Substitutions in an antibody against a soybean GRAM domain protein

The target is a GRAM domain-containing protein from Glycine subgenus Soja, the soybean group, and the sequence used may be just one domain of it.

Target sequence: MGEGERLLKVSQCYLSTTSGPLAGLLFISTDRVAFCSERSMKVFTQKDPKFVKVLKVIFNHVQVVIPLKKINCVNQSENVQKPTQKYIEMVTVDNFDFWFMGVLKYQKTFKYLEQAVSQS

Starting antibody Fv: VH: QVQLLESGAELARPGASVKLSCKASGYTFTFFAMQWVRQRPGQGLEWIGAIDPRDGETRYSQKFKGKATLTADTSSSTASMQLSSLASEDSAVYYCARDLMFIDYWGQGTSVTVSS VL: DIQMTQSPSSLSASLGGKVTITCKANQDIGRYLAWYQHKPGKGPRLLIYYASTLASGISSRFSGSGSGRDYSFSISNLEPEDAATYYCLQHGSPPFTFGGGTKLEIK

This is the structural model for those sequences.
């Protein structure tokens, strides 16, 4: 967990997996992007969490954690036949692809993600 | 463990207002939207609306605009719904429910009875 | 508004058997369909989301399928605790709309 790390955006979405879409939360911070699936969220406790404590719990129990410096680009995508189905593609510097779908507040979330990546 | 604890049963007269509450625990309240759903006697489930507790943004079914007002208090992790101008057709069980792309956890329901 | 037509409205089945319930939308809902179990005095319980994804902690005896406008939900190897009312929900576009429900009795 980086010193002075701030949480910029939390959005609900699906992460595409080989077993199908997995619902969860997408976290965008000043240092990294993370996805925590609905299956992993039982580790979020009843405590009134401070920002730092929430990030520590998140990052210990997520499906995906990618430092911003390791993200090459992020792209918007739409299903041409079903334009209401919008995706965010995140490509790492070593060419791994992550696909997020059903992203709530899609344009705002993409803007935060794009800005976070460009400023790293 | 995620828990949504709804307030107790309400008995009201026509024209009155009631405020139902839903206290969340076991998760970070501001990361999830809160949905409200009702079930009238002998009927199925009806969506009322939703609130994002982080910024207070709301969305309502057209049927419930002007009837329901949703609020959220992040300091107490409590979502509330005020029902105004009650009529007999508003007698129902009202549920709060956590939203993660869909409704995943529900409260136990609050019964509201409107009688003359 | 998207209308969900759920059938049958009720059914009765034997322990160990299998049942299938359907929901049909009046327009394409892009697989944004969930299934819930509802027992009296309790809040509904999520079983399946995105048409076929089993929710966390839910038995694999429950399954869902479908796309476009036509969706199915099945329970295999029926147990006494499966007696309940089941609802589909389209969760792609507000207002979110439920099917009319299917009351399942176990004989």
């Amino acid at each position: 967990m980086g010193e002075g790390e701030r949480l910029l955006k939390v959005s609900q979405c699906y992460l595409s997996t080989t077993s199908g879409p997995l619902a969860g939360l997408l976290f965008i911070s000043t240092d990294r992007v993370a996805f925590c699936s609905e299956r992993s969220m039982k580790v979020f406790t009843q405590k009134d969490p401070k920002f730092v404590k929430v990030l520590k719990v998140i990052f210990n129990h997520v499906q995906v954690v990618i430092p911003l410096k390791k993200i090459n680009c992020v792209n918007q995508s739409e299903n041409v036949q079903k334009p209401t189905q919008k995706y965010i593609e995140m490509v790492t510097v070593d060419n791994f692809d992550f696909w997020f779908m059903g992203v709530l507040k899609y344009q705002k979330t993409f803007k935060y993600l794009e800005q976070a990546v460009s400023q790293s | 463990q995620v828990q949504l604890l709804e307030s107790g049963a309400e008995l009201a007269r026509p024209g009155a207002s009631v405020k139902l509450s839903c206290k969340a625990s076991g998760y970070t309240f501001t990361f999830f939207a809160m949905q409200w759903v009702r079930q009238r006697p002998g009927q199925g489930l009806e969506w009322i609306g939703a609130i994002d507790p982080r910024d207070g943004e709301t969305r309502y079914s057209q049927k419930f605009k002007g009837k329901a007002t949703l609020t959220a208090d992040t300091s107490s992790s409590t979502a509330s719904m005020q029902l105004s101008s009650l009529a007999s057709e508003d007698s129902a069980v009202y549920y709060c429910a956590r939203d993660l792309m869909f409704i995943d956890y529900w409260g136990q329901g609050t019964s509201v009875t409107v009688s003359s | 508004d998207i209308q969900m037509t759920q059938s049958p409205s009720s059914l009765s089945a034997s322990l160990g058997g299998k049942v299938t319930i359907t929901c049909k939308a009046n327009q394409d809902i892009g697989r944004y369909l969930a299934w819930y179990q509802h027992k009296p005095g309790k809040g509904p319980r999520l079983l399946i989301y995105y048409a076929s994804t089993l929710a966390s902690g839910i038995s694999s005896r429950f399954s869902g399928s479908g796309s476009g406008r036509d969706y199915s939900f099945s329970i295999s190897n029926l147990e006494p605790e499966d007696a309940a009312t089941y609802y589909c929900l389209q969760h792609g576009s507000p207002p979110f709309t439920f099917g009319g429900g299917t009351k399942l009795e176990i004989k």

The site spans strands bearing target Gln12, Tyr14 and Leu25, a helical stretch around Glu38, and loops that include Lys105. HC and LC mark the antibody's heavy and light chains, numbered sequentially along each chain. All structures and binding changes here are computed predictions, and none has been measured. Each variant is compared with the template, the best design so far, which is initially the starting antibody.

What does HC Ala33Thr + Met101Gly do? It gives a much poorer predicted binder, with no reliable pose. In the template, HC Ala33 grazes target Gln12, while HC Met101 in CDR-H3 packs against target Gln12, Cys13, Tyr14, Gly102 and Leu104. Glycine would leave that space empty, a plausible cause, though the substitutions come as a pair.

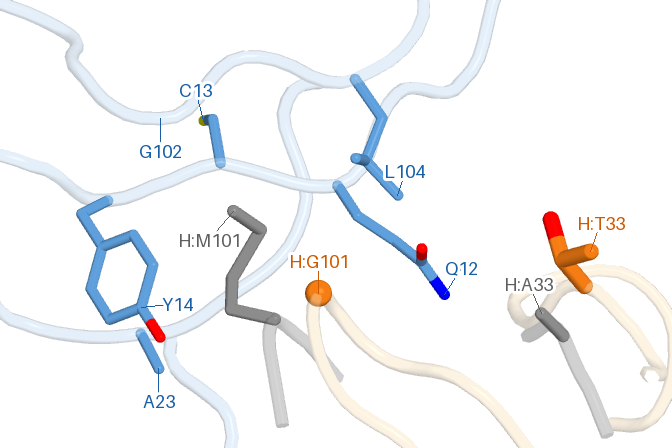
HC Met101Gly and Ala33Thr near target Gln12, Cys13 and Tyr14, with old side chains gray, new ones orange and target residues blue. Each close-up shows one of several predicted models, with close polar atoms joined by dashes; the discussion ignores those that don't recur across predictions.

How does LC Tyr32Asn + Ser56Gly fare? Predicted binding is much poorer, and the complex is uncertain. LC Tyr32 in CDR-L1 lies against target Tyr14, and LC Ser56 against target Arg39. Asparagine lacks the ring and glycine has no side chain, so either loss could matter.

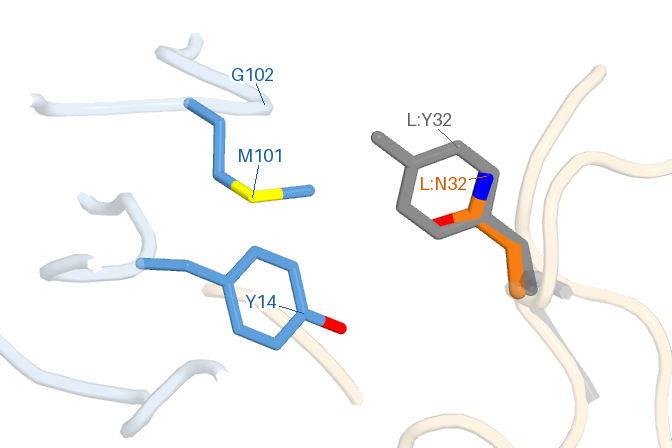
LC Tyr32Asn, laid onto the template's pose, with target Tyr14, Met101 and Gly102.

What about HC Gly26Pro + Met101Tyr? This is a poorer predicted binder, without a dependable pose. HC Gly26 only brushes target Phe44, but proline could constrain the CDR-H1 backbone. A rigid tyrosine ring may also fit badly where flexible HC Met101 lies along target Gln12 to Tyr14.

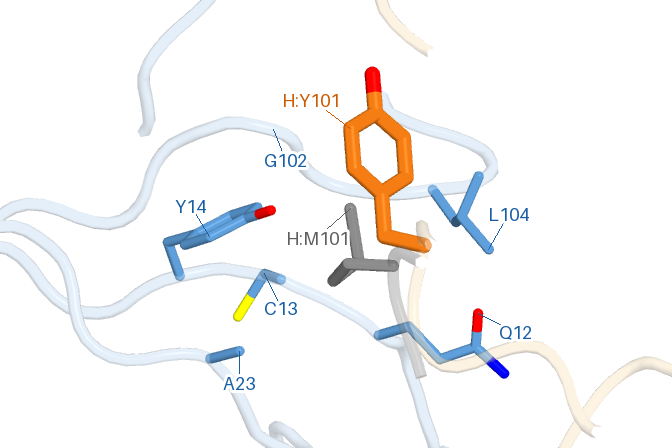
HC Met101Tyr with target Gln12, Cys13, Tyr14 and Leu104.

What follows from HC Arg54Phe + LC Tyr50Ile? The result is a far poorer predicted binder that cannot be placed with confidence. HC Arg54 has no steady target contact to lose. LC Tyr50 in CDR-L2 rests on target Pro21 and Met101, and branched isoleucine may be an inadequate replacement for its flat ring.

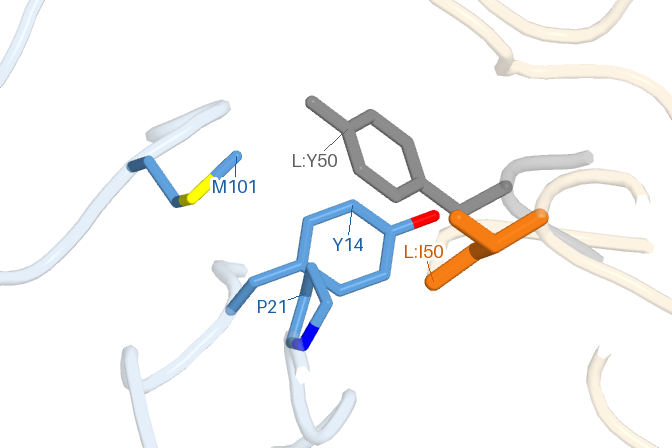
LC Tyr50Ile with target Tyr14, Pro21 and Met101.

How does HC Gly26His + Phe31Lys compare? It is a much poorer predicted binder, and its pose is unresolved. HC Gly26 is peripheral, whereas HC Phe31 in CDR-H1 covers a hydrophobic patch of target Leu7, Val10, Leu25, Phe27, Val54 and Ile58. Burying lysine's charge there would probably be costly.

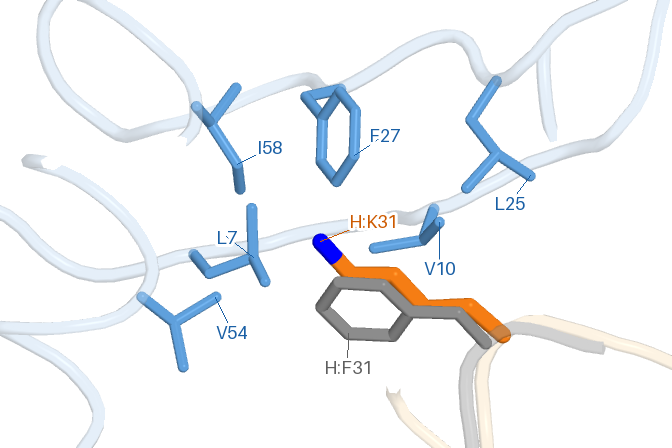
HC Phe31Lys, laid onto the template's pose, with target Val10, Leu25, Phe27 and Ile58.

What happens with HC Thr28Phe + Phe102Leu? Predicted binding becomes far poorer, with no trustworthy placement. HC Thr28 makes no steady contact in this template, and HC Phe102 packs against target Tyr14 and Ala23. Leucine may cover them less well, or the new ring at HC 28 may crowd the interface.

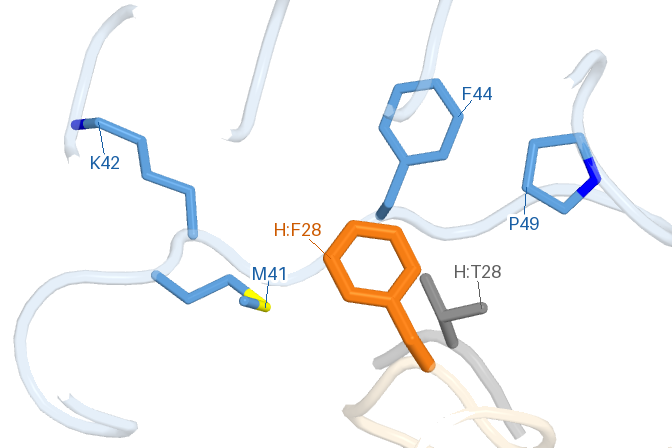
HC Thr28Phe with target Met41, Lys42, Phe44 and Pro49.

What does HC Ala33Thr + Arg54Glu do? It gives a much better predicted binder, which becomes the template. HC Thr33 hydrogen-bonds to target Gln12, which alanine only grazed. HC Glu54 forms a salt bridge with target Lys9, a residue that arginine's positive charge would tend to repel. Either or both may explain the gain. Meanwhile, HC Met101 picks up target Ala23 and loses Leu104, and HC Phe31 leaves target Val54 and Ile58. Since threonine fits here, the earlier setback with HC Ala33Thr + Met101Gly more likely reflects the glycine.

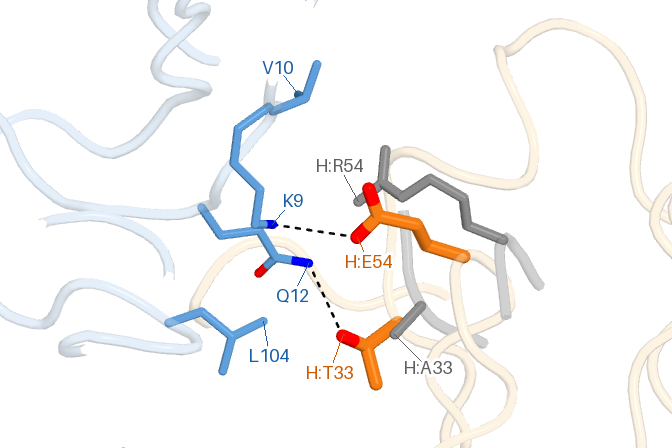
HC Arg54Glu and Ala33Thr with target Lys9, Val10, Gln12 and Leu104.

How does HC Leu100Ala + LC Thr53Asp fare? A far poorer predicted binder results, with no clear pose. HC Leu100 sits among target Gln12, Gly24, Leu25 and Glu38, where alanine would probably leave a gap. LC Thr53 scarcely reaches target Arg39, and aspartate there would add charge in the neighborhood of acidic target Glu38.

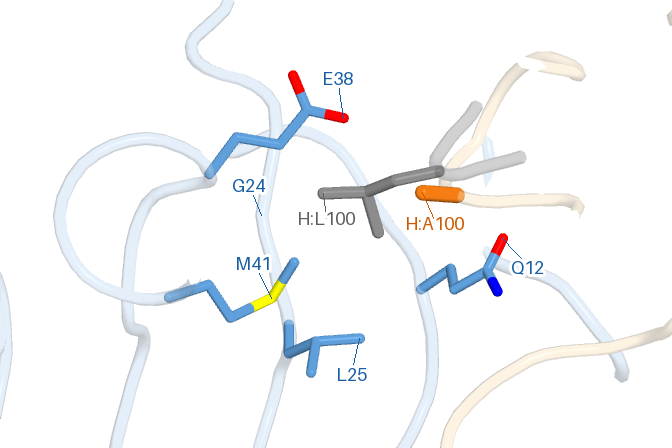
HC Leu100Ala with target Gln12, Gly24, Leu25 and Glu38.

What about LC Asp28Glu + Tyr50His? This variant is a much poorer predicted binder, and its position on the target is uncertain. In this template LC Asp28 forms a salt bridge with target Lys82, and LC Tyr50 lies on target Pro21. Glutamate keeps the charge but changes its reach, while histidine offers a smaller, more polar ring. Either could disturb the fit.

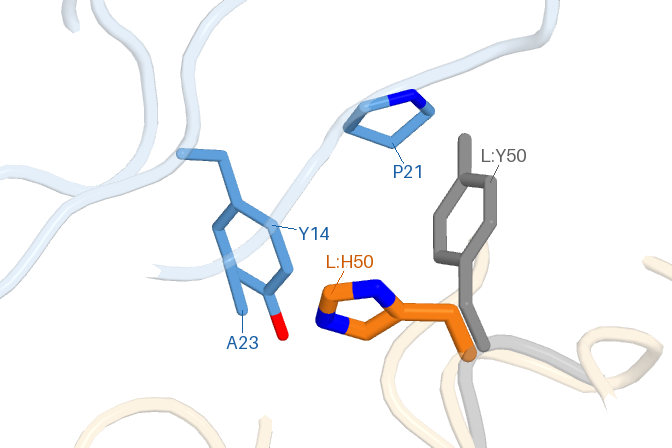
LC Tyr50His, laid onto the template's pose, with target Tyr14, Pro21 and Ala23.

What follows from HC Phe31Trp + LC Ser56Leu? The pair makes a better predicted binder and joins the template. HC Trp31 keeps target Val10, Leu25 and Phe27, gives up Leu7, and reaches Val52 and Ile58, so its larger ring seems to suit this hydrophobic patch. LC Leu56 packs against target Lys42, as serine does in the outgoing template, perhaps covering more of the lysine's carbon chain. Neither substitution can be credited alone.

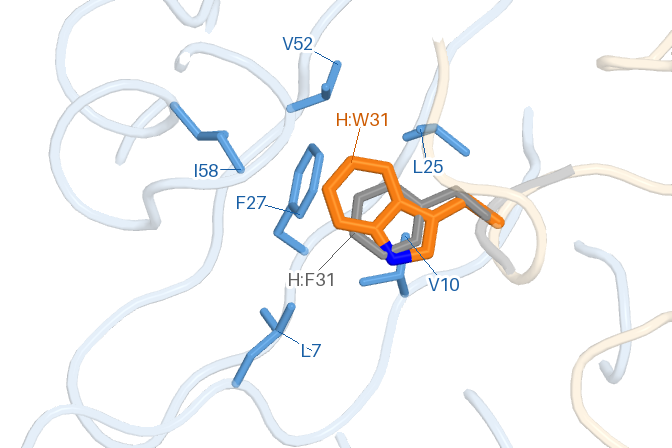
HC Phe31Trp with target Val10, Leu25, Phe27, Val52 and Ile58.

How does HC Trp31Phe + LC His91Tyr compare? It is a far poorer predicted binder, lacking a reliable pose. Phenylalanine may give up tryptophan's reach to target Val52 and Ile58, but earlier templates dock with it. That casts suspicion on LC 91 in CDR-L3, where histidine just brushes target Tyr14 and tyrosine may be too bulky.

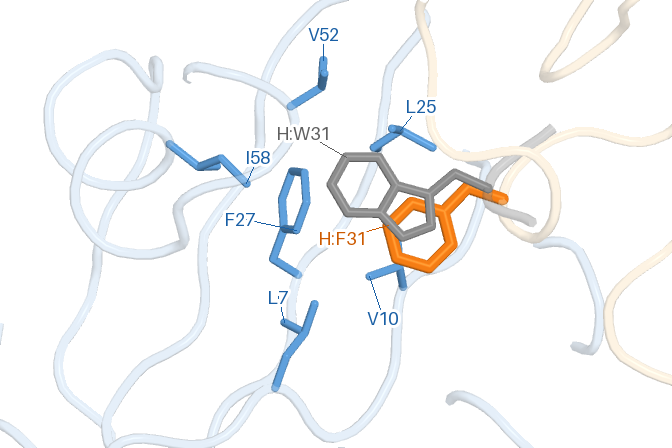
HC Trp31Phe, laid onto the template's pose, with target Val10, Leu25, Val52 and Ile58.

What happens with HC Glu54Ile + Met101Asp? Predicted binding is much poorer, and no convincing complex emerges. Isoleucine cannot keep the salt bridge from HC 54 to target Lys9. Aspartate puts a short, charged side chain where HC Met101 packs along target Cys13, Tyr14 and Ala23. Both changes plausibly contribute.

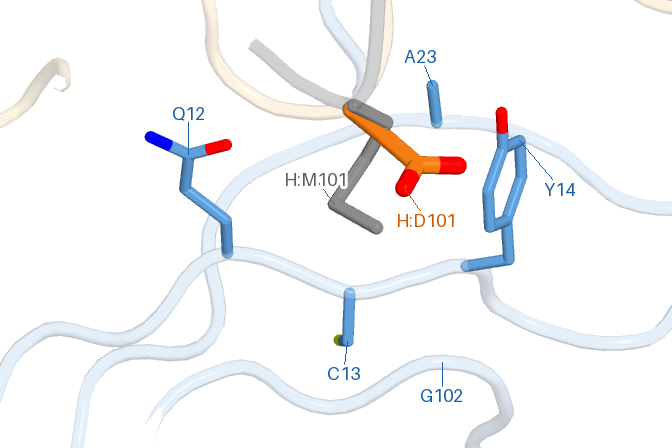
HC Met101Asp, laid onto the template's pose, with target Gln12, Cys13, Tyr14 and Ala23.

What does HC Leu100Phe + LC Asp28Gln do? It yields a much poorer predicted binder. HC Phe100 touches the same target residues as leucine, but the pose shifts and HC Thr33 loses its hydrogen bond to target Gln12, suggesting that the ring is too large. Neutral LC Gln28 also drops the salt bridge to target Lys82.

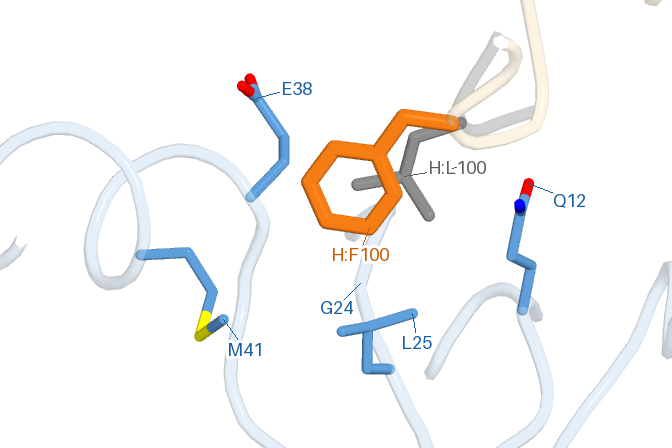
HC Leu100Phe with target Gln12, Gly24, Leu25 and Glu38.

How does HC Trp31Tyr + Asp52Lys fare? The variant is a far poorer predicted binder whose pose remains in doubt. HC Asp52 in CDR-H2 pairs with target Lys105, so lysine would turn attraction into repulsion. Tyrosine would also bring a hydroxyl to the hydrophobic patch that HC Trp31 covers.

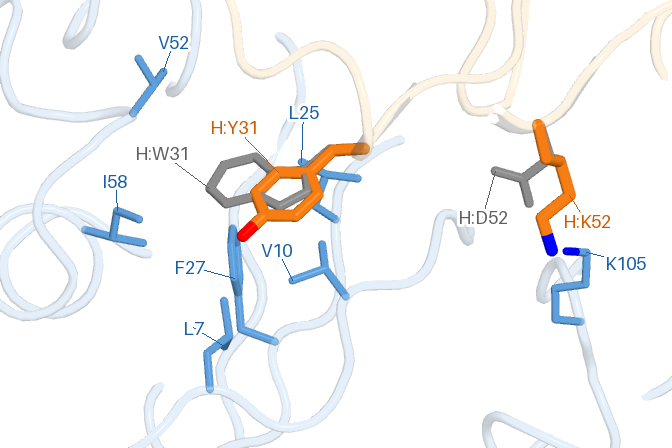
HC Trp31Tyr and Asp52Lys, laid onto the template's pose, with target Leu25, Phe27, Ile58 and Lys105.

What about HC Leu100Arg + LC Asp28Ser? This is a much poorer predicted binder. HC Arg100 contacts target Gln12 and hydrogen-bonds to the backbone of target Ala23, but loses leucine's packing on target Gly24, Leu25 and Glu38. LC Ser28 no longer engages target Lys82. The hydrogen bonds from HC Thr33 to target Gln12 and from HC Thr28 to the target Val52 backbone also go, as does HC Met101's contact with target Ala23. The new polar contact apparently cannot offset these losses.

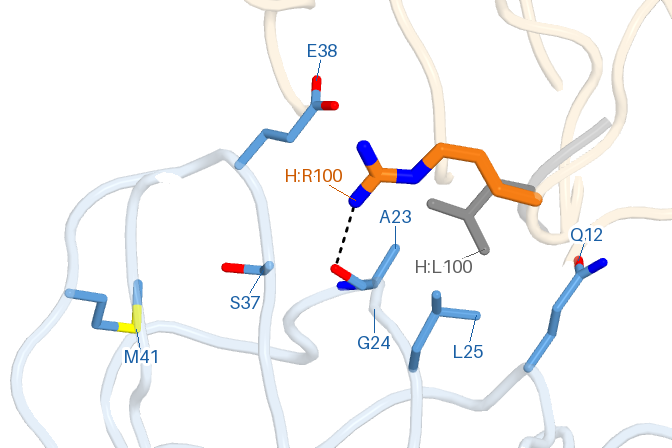
HC Leu100Arg with target Gln12, Ala23, Gly24, Leu25 and Glu38.

What follows from HC Phe32Val + LC Leu56Tyr? The outcome is a poorer predicted binder. HC Phe32 packs against target Leu25, whereas valine, seemingly too short, only grazes target Gln12. LC Tyr56 lies on target Arg39 instead of Lys42, and HC Thr28 loses its backbone partner at target Val52.

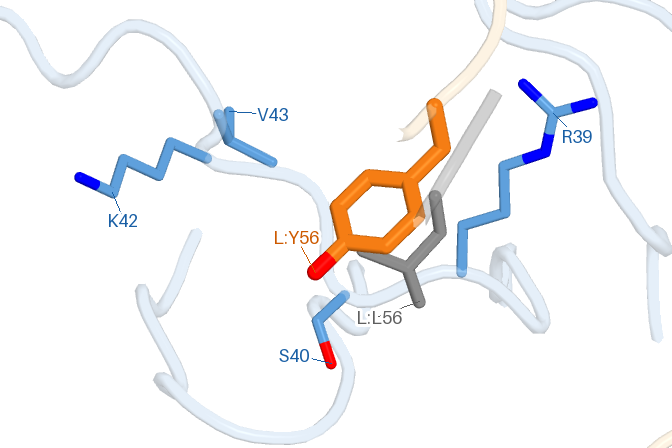
LC Leu56Tyr with target Arg39, Ser40, Lys42 and Val43.

The best design overall carries HC Phe31Trp + Ala33Thr + Arg54Glu + LC Ser56Leu. It is a much better predicted binder than the starting antibody, with a confidently modelled interface.

Final antibody Fv: VH: QVQLLESGAELARPGASVKLSCKASGYTFTWFTMQWVRQRPGQGLEWIGAIDPEDGETRYSQKFKGKATLTADTSSSTASMQLSSLASEDSAVYYCARDLMFIDYWGQGTSVTVSS VL: DIQMTQSPSSLSASLGGKVTITCKANQDIGRYLAWYQHKPGKGPRLLIYYASTLALGISSRFSGSGSGRDYSFSISNLEPEDAATYYCLQHGSPPFTFGGGTKLEIK

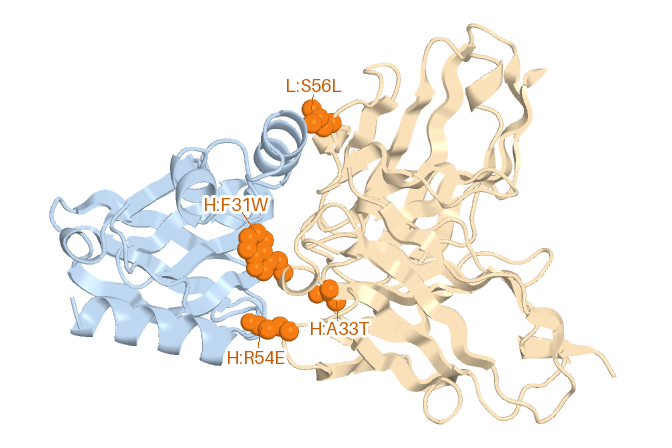
The whole final complex, with the target pale blue, the antibody pale orange and side chains that differ from the start as orange spheres.

Because every variant pairs substitutions, the preferences of single positions are inferences. At the center, the predictions favor leucine at HC 100 and methionine at HC 101, fitted around target Gln12, with HC Thr33 hydrogen-bonding to that glutamine. They favor large hydrophobic rings, HC Trp31 and Phe32, over the patch around target Leu25. Aromatic HC Phe102, LC Tyr32 and LC Tyr50 are worth keeping against target Ala23, Tyr14 and Pro21 respectively, with LC Leu56 against target Lys42.

Around this core, the predictions favor acidic side chains facing the target's lysines: HC Glu54 for Lys9, HC Asp52, Asp55 and Glu57 for Lys105, and LC Asp28 for Lys82. They argue against shrinking, enlarging or charging HC 100 and 101, putting charge on the hydrophobic patch, trading contact rings for smaller side chains, and removing or reversing those negative charges.